# Mutating a minibinder against an ACT domain-containing protein

Our target is an ACT domain-containing protein from Sunxiuqinia.

Target sequence: MSLKDQFLSWVLNRKQNEQNRQVRAVNLNKIKTAGILWKMEDQKVFKLLVSQLKKQGISVHALCFSEQRGSVQGEAIFSPADFSLFGKIKNSEIQQFIDEKSDILIDISLSSGIEMQYIRGLSKAAFKVGWSNAEPNFFDMTIDVSSQKEPGYLVEQLLYYLAELNKQQVVNEIE

Starting binder sequence: MTRRLKNAPPGFIKVTFEFYDPVTGNYYYLVGTHESDGPEAIVTVSVEGPPEMSEAMRREIEELAEKLLKVLSKR

In silico complex, binder last:
Amino acid sequence: MSLKDQFLSWVLNRKQNEQNRQVRAVNLNKIKTAGILWKMEDQKVFKLLVSQLKKQGISVHALCFSEQRGSVQGEAIFSPADFSLFGKIKNSEIQQFIDEKSDILIDISLSSGIEMQYIRGLSKAAFKVGWSNAEPNFFDMTIDVSSQKEPGYLVEQLLYYLAELNKQQVVNEIE
Amino acid sequence: MTRRLKNAPPGFIKVTFEFYDPVTGNYYYLVGTHESDGPEAIVTVSVEGPPEMSEAMRREIEELAEKLLKVLSKR
């Protein structure tokens, strides 16, 4: 474990003690803003998720992980090199993503890497959803997709469960 | 809580919610699973964490647990 990883882990442990969690706050019909954390290799699933969210009037703020430095036009990208040896963030896109107070953070990366854990843990999103083998993973809701480790399957399940868990409340509000 | 279902395709799904109880300072985990080798499935909903839980936290967890059990049982 590198000194960077040890420092990032230490910051995350302190953050965990300060964080409030709201389990029942998320309803897809009430979500106005979403953060999306994704990996460059999963661009097809990312575009589908963004399209579905935008059709519902949800504003999206996305941040892409790439192992190598690179660019995707119109997308914020970061790599492990954007963290210093002492865990300082060198890329303003990371800090902007963390500081965004989105209604939901959707992490489709399936990542267990420390950089992703750091961003999840520091994110100011109200509700965090995804899957990771990392512990801690910093999600308020996890959907274990270990039987089919695909971002598309995660997105399908996430949208299903969020809608179904809030269905009774939505029906009562309409009637 | 456990339910048995019939005519389920093979598969495994697990949904976990994490709660922080500010009264006790404890973390709790509501865990729901749907597990099937086909055609039968077993749905389980359980709570993990220390026994010192505030009444407000218990009510929140119990409410979500009932919803989670119903949703997992629709599979």
């Amino acid at each position: 474990m590198s000194l960077k990883d040890q420092f990032l882990s230490w910051v995350l442990n302190r953050k965990q003690n300060e964080q409030n969690r709201q389990v029942r706050a998320v309803n897809l019909n009430k979500i106005k803003t979403a953060g999306i954390l994704w990996k460059m290799e999963d661009q097809k699933v990312f575009k589908l998720l963004v399209s579905q969210l935008k059709k519902q009037g949800i504003s999206v703020h996305a941040l892409c992980f790439s192992e190598q430095r690179g660019s995707v036009q119109g997308e914020a990208i970061f790599s492990p090199a954007d963290f210093s040896l002492f865990g300082k963030i060198k890329n303003s896109e990371i800090q902007q993503f963390i500081d965004e107070k989105s209604d939901i953070l959707i992490d489709i990366s399936l990542s267990s890497g420390i950089e992703m854990q750091y961003i999840r843990g520091l994110s100011k999103a109200a509700f965090k959803v995804g899957w990771s083998n990392a512990e801690p993973n910093f999600f308020d809701m996890t959907i274990d997709v270990s039987s089919q480790k695909e971002p598309g399957y995660l997105v399908e399940q996430l949208l299903y469960y969020l809608a179904e868990l809030n269905k009774q409340q939505v029906v009562n509000e309409i009637e | 809580m456990t339910r048995r279902l019939k005519n389920a395709p093979p598969g495994f799904i697990k949904v976990t919610f994490e709660f922080y109880d500010p009264v006790t300072g404890n973390y709790y985990y509501l865990v729901g699973t749907h597990e099937s080798d086909g055609p039968e499935a077993i749905v389980t909903v359980s709570v993990e964490g220390p026994p010192e839980m505030s009444e407000a936290m218990r009510r929140e967890i119990e409410e979500l647990a009932e919803k989670l059990l119903k949703v997992l049982s629709k599979r």

Every structure and every effect on binding here is a computed prediction, presumably a reasonable guess, but never a measurement.

## Step 1: F12L+K67Y

We begin at the binder's margins, where F12 grazes target D144 and S147, and K67 grazes target L165. Variant F12L+K67Y is predicted to behave as a compromised binder, so we keep the starting design. We get no reliable picture of the new complex, and such faint contacts don't explain the loss.

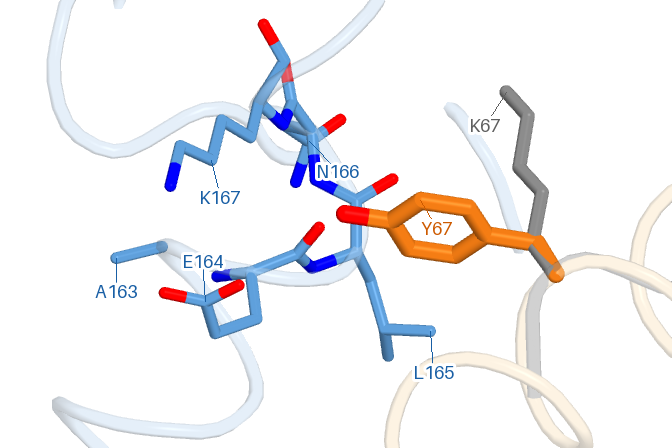
K67Y overlaid on the earlier pose, with the old side chain gray, the new one orange and target residues A163 to K167 blue. Only one of the repeated predictions is pictured each time, with dashes for its possible hydrogen bonds; the description keeps to bonds found in a majority of the models.

## Step 2: T16L+F17Y+F19Y

On the binder's second strand, T16 pairs its backbone with target T142, F17 rests against target M141 and L165, and F19 meets target V23. The mutations leave a far weaker predicted binder, and we discard them. Its placement is uncertain, but an added hydroxyl may be costly among nonpolar side chains, and leucine favors strands less than threonine does.

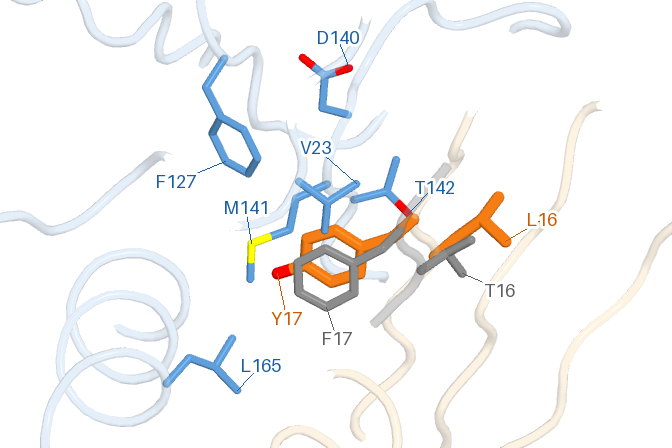
F17Y and T16L on the earlier pose, near target M141, T142 and L165.

## Step 3: F19N+E63M+R75V

Binder F19 touches target V23, E63 has no lasting partner, and R75 hydrogen-bonds to target Q157 and Y161. According to the prediction, this trio makes the binder much worse at holding the target, so we drop it. No clear pose emerges. Valine cannot make arginine's side-chain hydrogen bonds, though losing the ring at 19 could also matter.

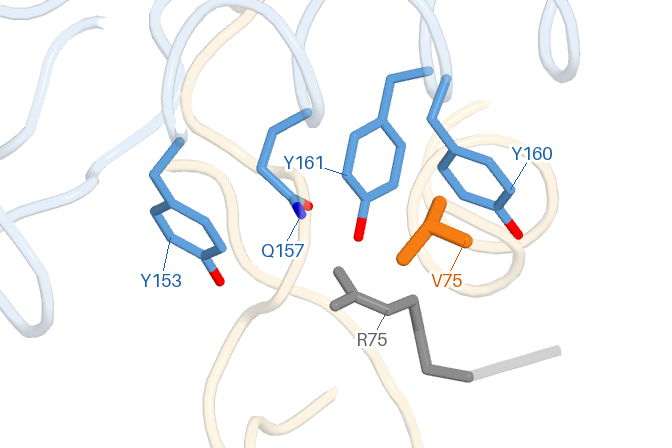
R75V on the earlier pose, beside target Q157 and Y161.

## Step 4: I13T+V71I

Binder I13 lies against target I143 and Q157, while V71, on the binder's helix, nestles among target Y160, Y161, E164 and L165. In the model, this variant behaves about the same as the best design so far, which we retain.

T13 now touches target Y161. I71 keeps valine's neighbors and adds a backbone hydrogen bond to target Y160, while binder F19 loses target V23. Both mutations may be tolerated, or their effects may cancel.

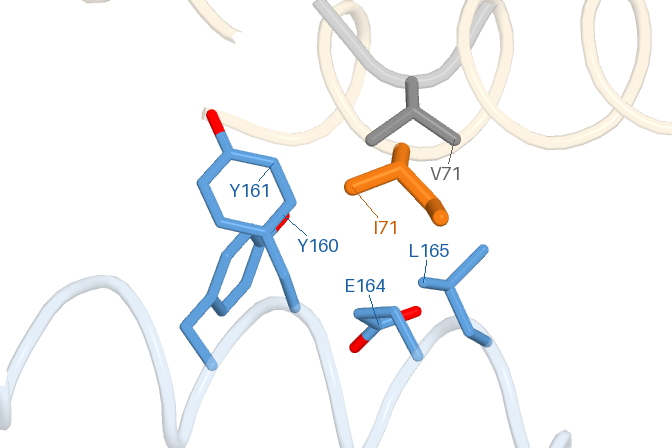
V71I among target Y160, Y161, E164 and L165.

## Step 5: K67N+L72R

Along the binder's helix, K67 brushes target L165 and L72 leans on target Y161. K67N+L72R leaves a weaker binder in the prediction, and we set it aside. The new contacts are uncertain, but a charged arginine may cover that aromatic ring less well than leucine.

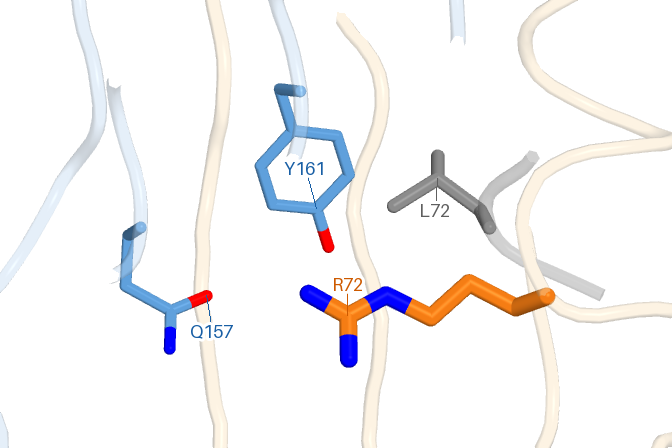
L72R on the earlier pose, near target Q157 and Y161.

## Step 6: E63P+K67Y

Binder E63 makes no steady contact, and K67 only just reaches target L165. The pair is predicted to make the binder worse at holding the target, so neither stays. We have no dependable pose, but proline lacks the backbone hydrogen-bond donor that a helix uses and may distort this one.

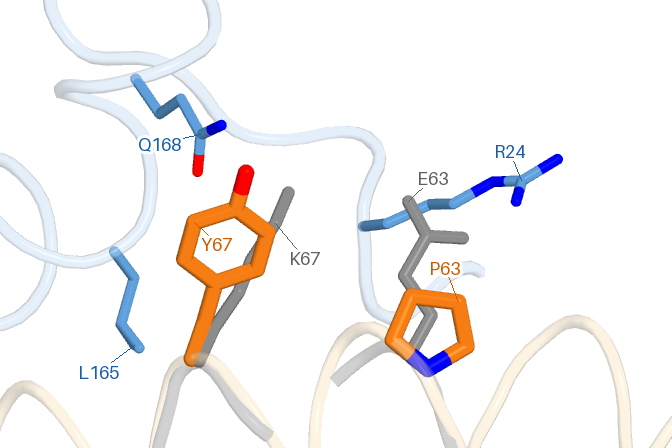
K67Y and E63P on the earlier pose, with target R24, L165 and Q168.

## Step 7: I13W+T16H+F17R

Back on the binder's strand, I13 contacts target I143 and Q157, T16 pairs with target T142, and F17 covers target M141 and L165. The variant is modelled as a severely compromised binder, and we reject it. It finds no convincing position. Charge on a nonpolar patch is one suspect, and tryptophan's bulk is another.

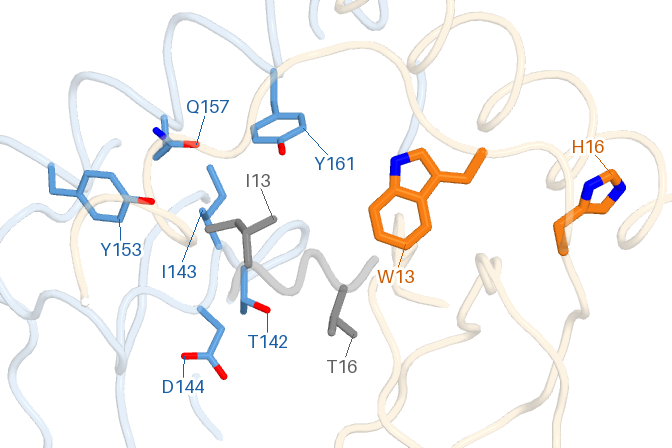
I13W and T16H on the earlier pose, near target T142, I143 and Q157.

## Step 8: F17N+F19Y+L64Y

Binder F17 sits on target M141 and L165, F19 meets target V23, and L64 skims target L165. These mutations leave a much weaker predicted binder, and none is kept. With the geometry unresolved, we can only infer that a small, polar asparagine replaces little of phenylalanine's packing. Either tyrosine may add to the cost.

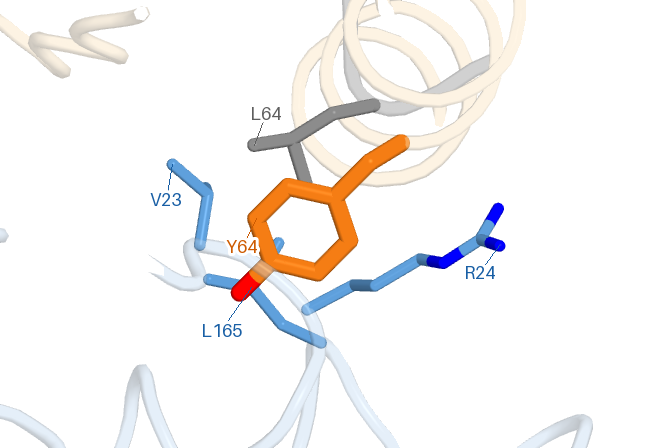
L64Y on the earlier pose, near target V23, R24 and L165.

## Step 9: K14H+T16L+E63Y

Binder K14 and T16 form backbone hydrogen bonds with target D144 and T142, respectively. K14 also lies against that aspartate, while E63 has no regular partner. According to the prediction, the variant is far worse at holding the target, so we move on without it. Its contacts cannot be trusted, but side chains influence a strand's shape, so these may disturb the pairing indirectly.

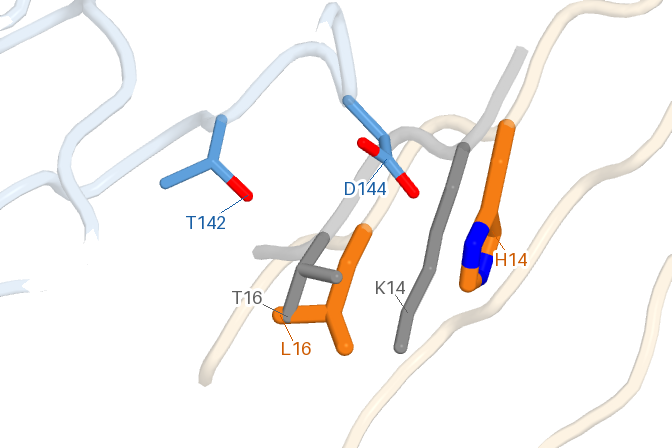
K14H and T16L with target T142 and D144.

## Step 10: F17D+K67S

Binder F17 presses on target M141 and L165, and K67 lightly touches that same leucine. Variant F17D+K67S is expected to be a badly compromised binder and is dropped. There is no clear docking arrangement. Aspartate seems the likelier cause, since stripping water from a charge is expensive when its new neighbors are nonpolar.

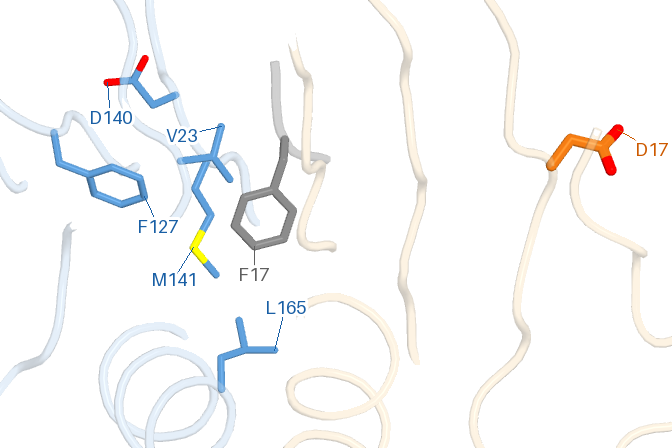
F17D on the earlier pose, facing target F127, M141 and L165.

## Step 11: V15D+E18S

Binder V15 tucks against target M141 and Y161. E18 forms a salt bridge with target R21 and pairs its backbone with target D140. The mutations leave a far weaker binder in the model, and we keep neither. The pose is unreliable, but burying a charge at 15 is a plausible explanation, without clearing E18S.

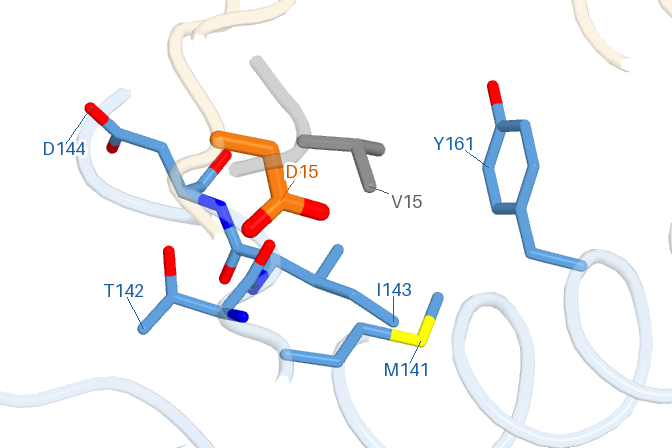
V15D on the earlier pose, near target M141, I143 and Y161.

## Step 12: I13L+F17L

Binder I13 adjoins target I143 and Q157, and F17 adjoins target M141 and L165. Two leucines are predicted to make the binder worse at holding the target, so the original residues stay. We cannot place this variant with confidence. Both positions remain nonpolar, which suggests that shape or size matters too.

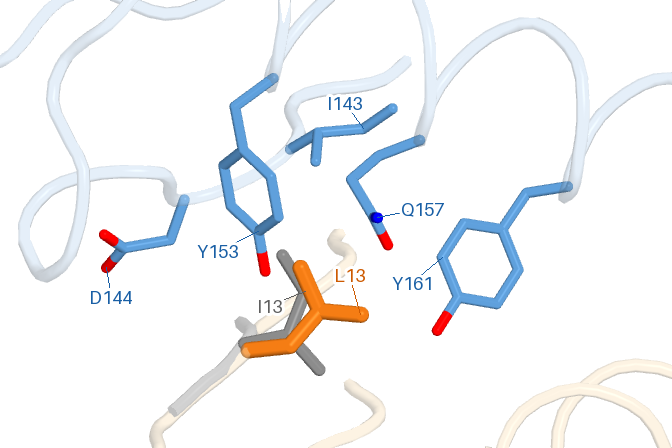
I13L with target I143, Q157 and Y161.

## Step 13: Y27A+L68K+R75G

On the binder's third strand, Y27 hydrogen-bonds to the backbone of target Q16. Binder L68 grazes target L165, and R75 bonds to target Q157 and Y161. The computed result is a heavily compromised binder, which we discard. No firm pose results. Two hydrogen-bonding side chains are gone, and lysine may also unsettle the helix's packing.

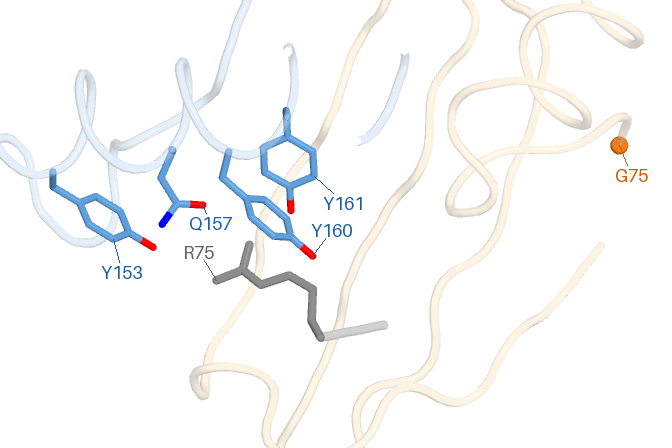
R75G on the earlier pose, near target Q157 and Y161.

## Step 14: E18D+F19R

Binder E18 engages target R21 and the backbone of target D140, while F19 touches target V23. E18D+F19R leaves a much weaker predicted binder and goes no further. The new contacts are unknown. Aspartate is a poor strand former, and arginine may fit badly where phenylalanine sat.

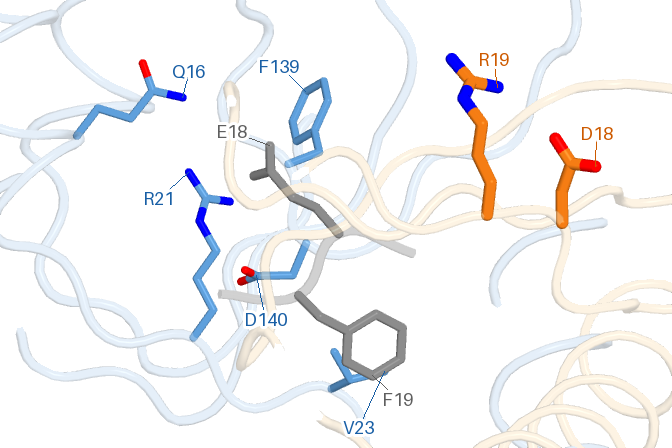
E18D and F19R on the earlier pose, near target R21, V23 and D140.

## Step 15: F17R+L72P+R75E

Binder F17 covers target M141 and L165, L72 rests on target Y161, and R75 bonds to target Q157 and Y161. According to the prediction, the changes make the binder far worse at holding the target, so we still keep the starting design. Without a trustworthy pose, we cannot separate three possible costs: a buried charge, a disrupted helix end and a charge reversal.

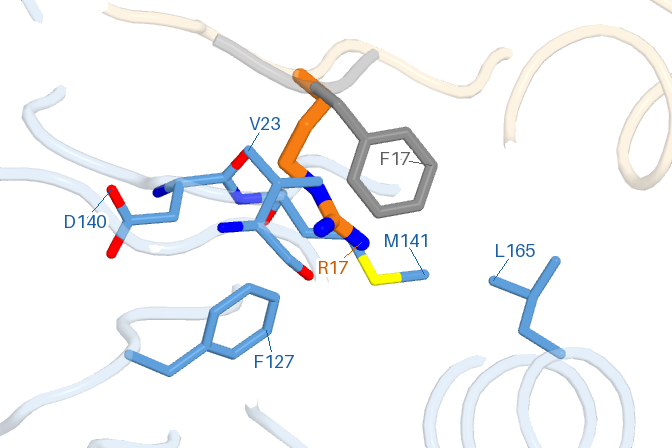
F17R on the earlier pose, facing target F127, M141 and L165.

## Step 16: E18R+V71I

Binder E18 has its salt bridge to target R21 and its backbone bond to target D140. V71 sits among target Y160, Y161, E164 and L165. Variant E18R+V71I is predicted to behave as an improved binder, and we carry both mutations forward.

R18 keeps the backbone bond and forms its salt bridge with target D140 instead. I71 additionally reaches target Q168, while binder F19 again loses target V23. Since V71I brings no net gain alongside I13T, we might credit the arginine, but neither mutation is tested alone.

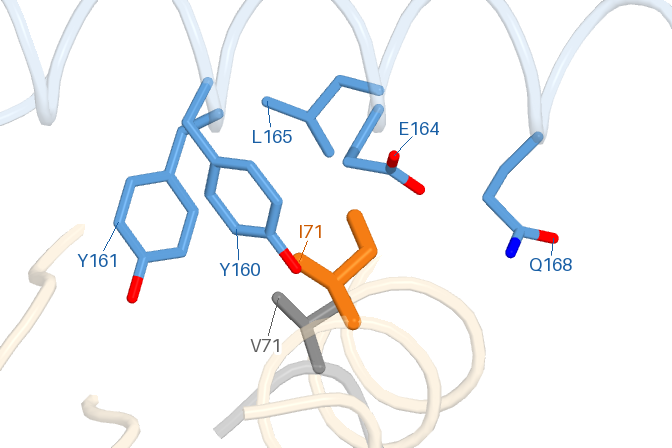
V71I with target Y160, Y161, E164, L165 and Q168.

## Step 17: V15I+M57L+K67I

In the best design so far, V15 contacts target M141 and Y161, M57 has no persistent target contact, and K67 now lies against target Q168 and Q169. V15I+M57L+K67I leaves a stronger predicted binder, and we keep all three.

I15 adds target I143 to valine's contacts, I67 retains target Q168, and L57 still has no steady partner. Binder I71 loses target Y160, and binder K74 is no longer close to the like charge of target K167. The extra carbon at 15 plausibly fills nonpolar space, though the three mutations share the credit.

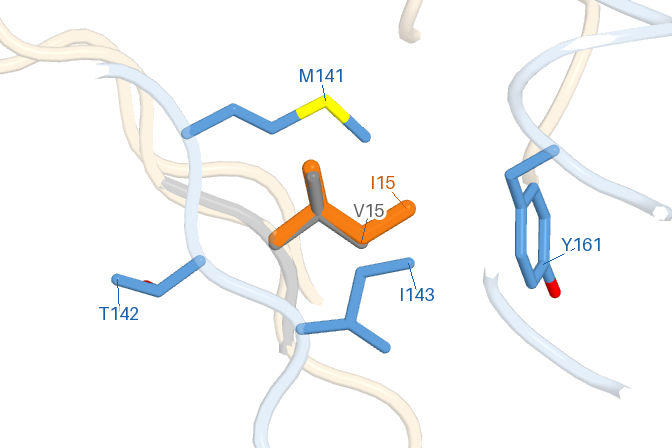
V15I beside target M141, I143 and Y161.

## The outcome: V15I+E18R+M57L+K67I+V71I

Our best design overall carries these five mutations. It is predicted to bind far better than the start, with a confidently modelled interface.

Final binder sequence: MTRRLKNAPPGFIKITFRFYDPVTGNYYYLVGTHESDGPEAIVTVSVEGPPEMSEALRREIEELAEILLKILSKR

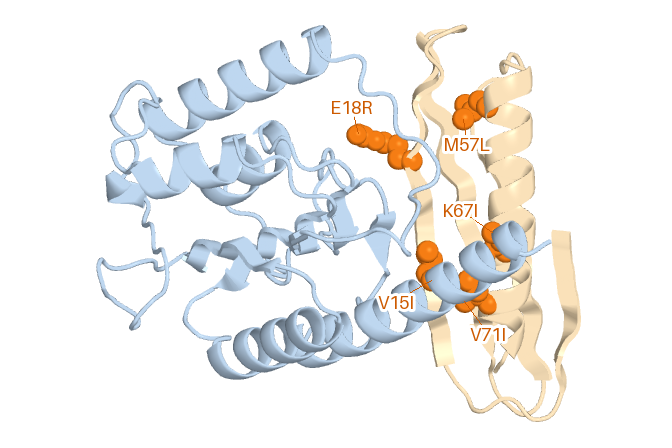
The final complex, with the target pale blue, the binder pale orange and the side chains that differ from the start as orange spheres.

So what does this target want? The predictions favor a binder strand whose positions 14, 16 and 18 pair backbones with target D144, T142 and D140. Between them belong nonpolar side chains: isoleucine at 15 against target M141, I143 and Y161, and phenylalanine at 17 against target F127, M141 and L165. Arginine suits 18, although its salt bridge is not seen in the final model. At the strand's ends, I13 meets target Y161, and Y20 meets target N20 and R21.

On the binder's helix, the predictions favor isoleucine at 67 against target Q168, isoleucine at 71 among target Y161, E164, L165 and Q168, and leucine at 72 on target Y161. Lysine at 74 supplies a salt bridge to target E164.

They disfavor aspartate at binder position 15, proline in the helix, and every tried replacement of binder T16, F17, F19, L72 or R75. These mutations always come in combinations, so each individual warning is an inference. Overall, the predictions favor preserving the strand pairing and its phenylalanine while modestly enlarging the nonpolar side chains nearby.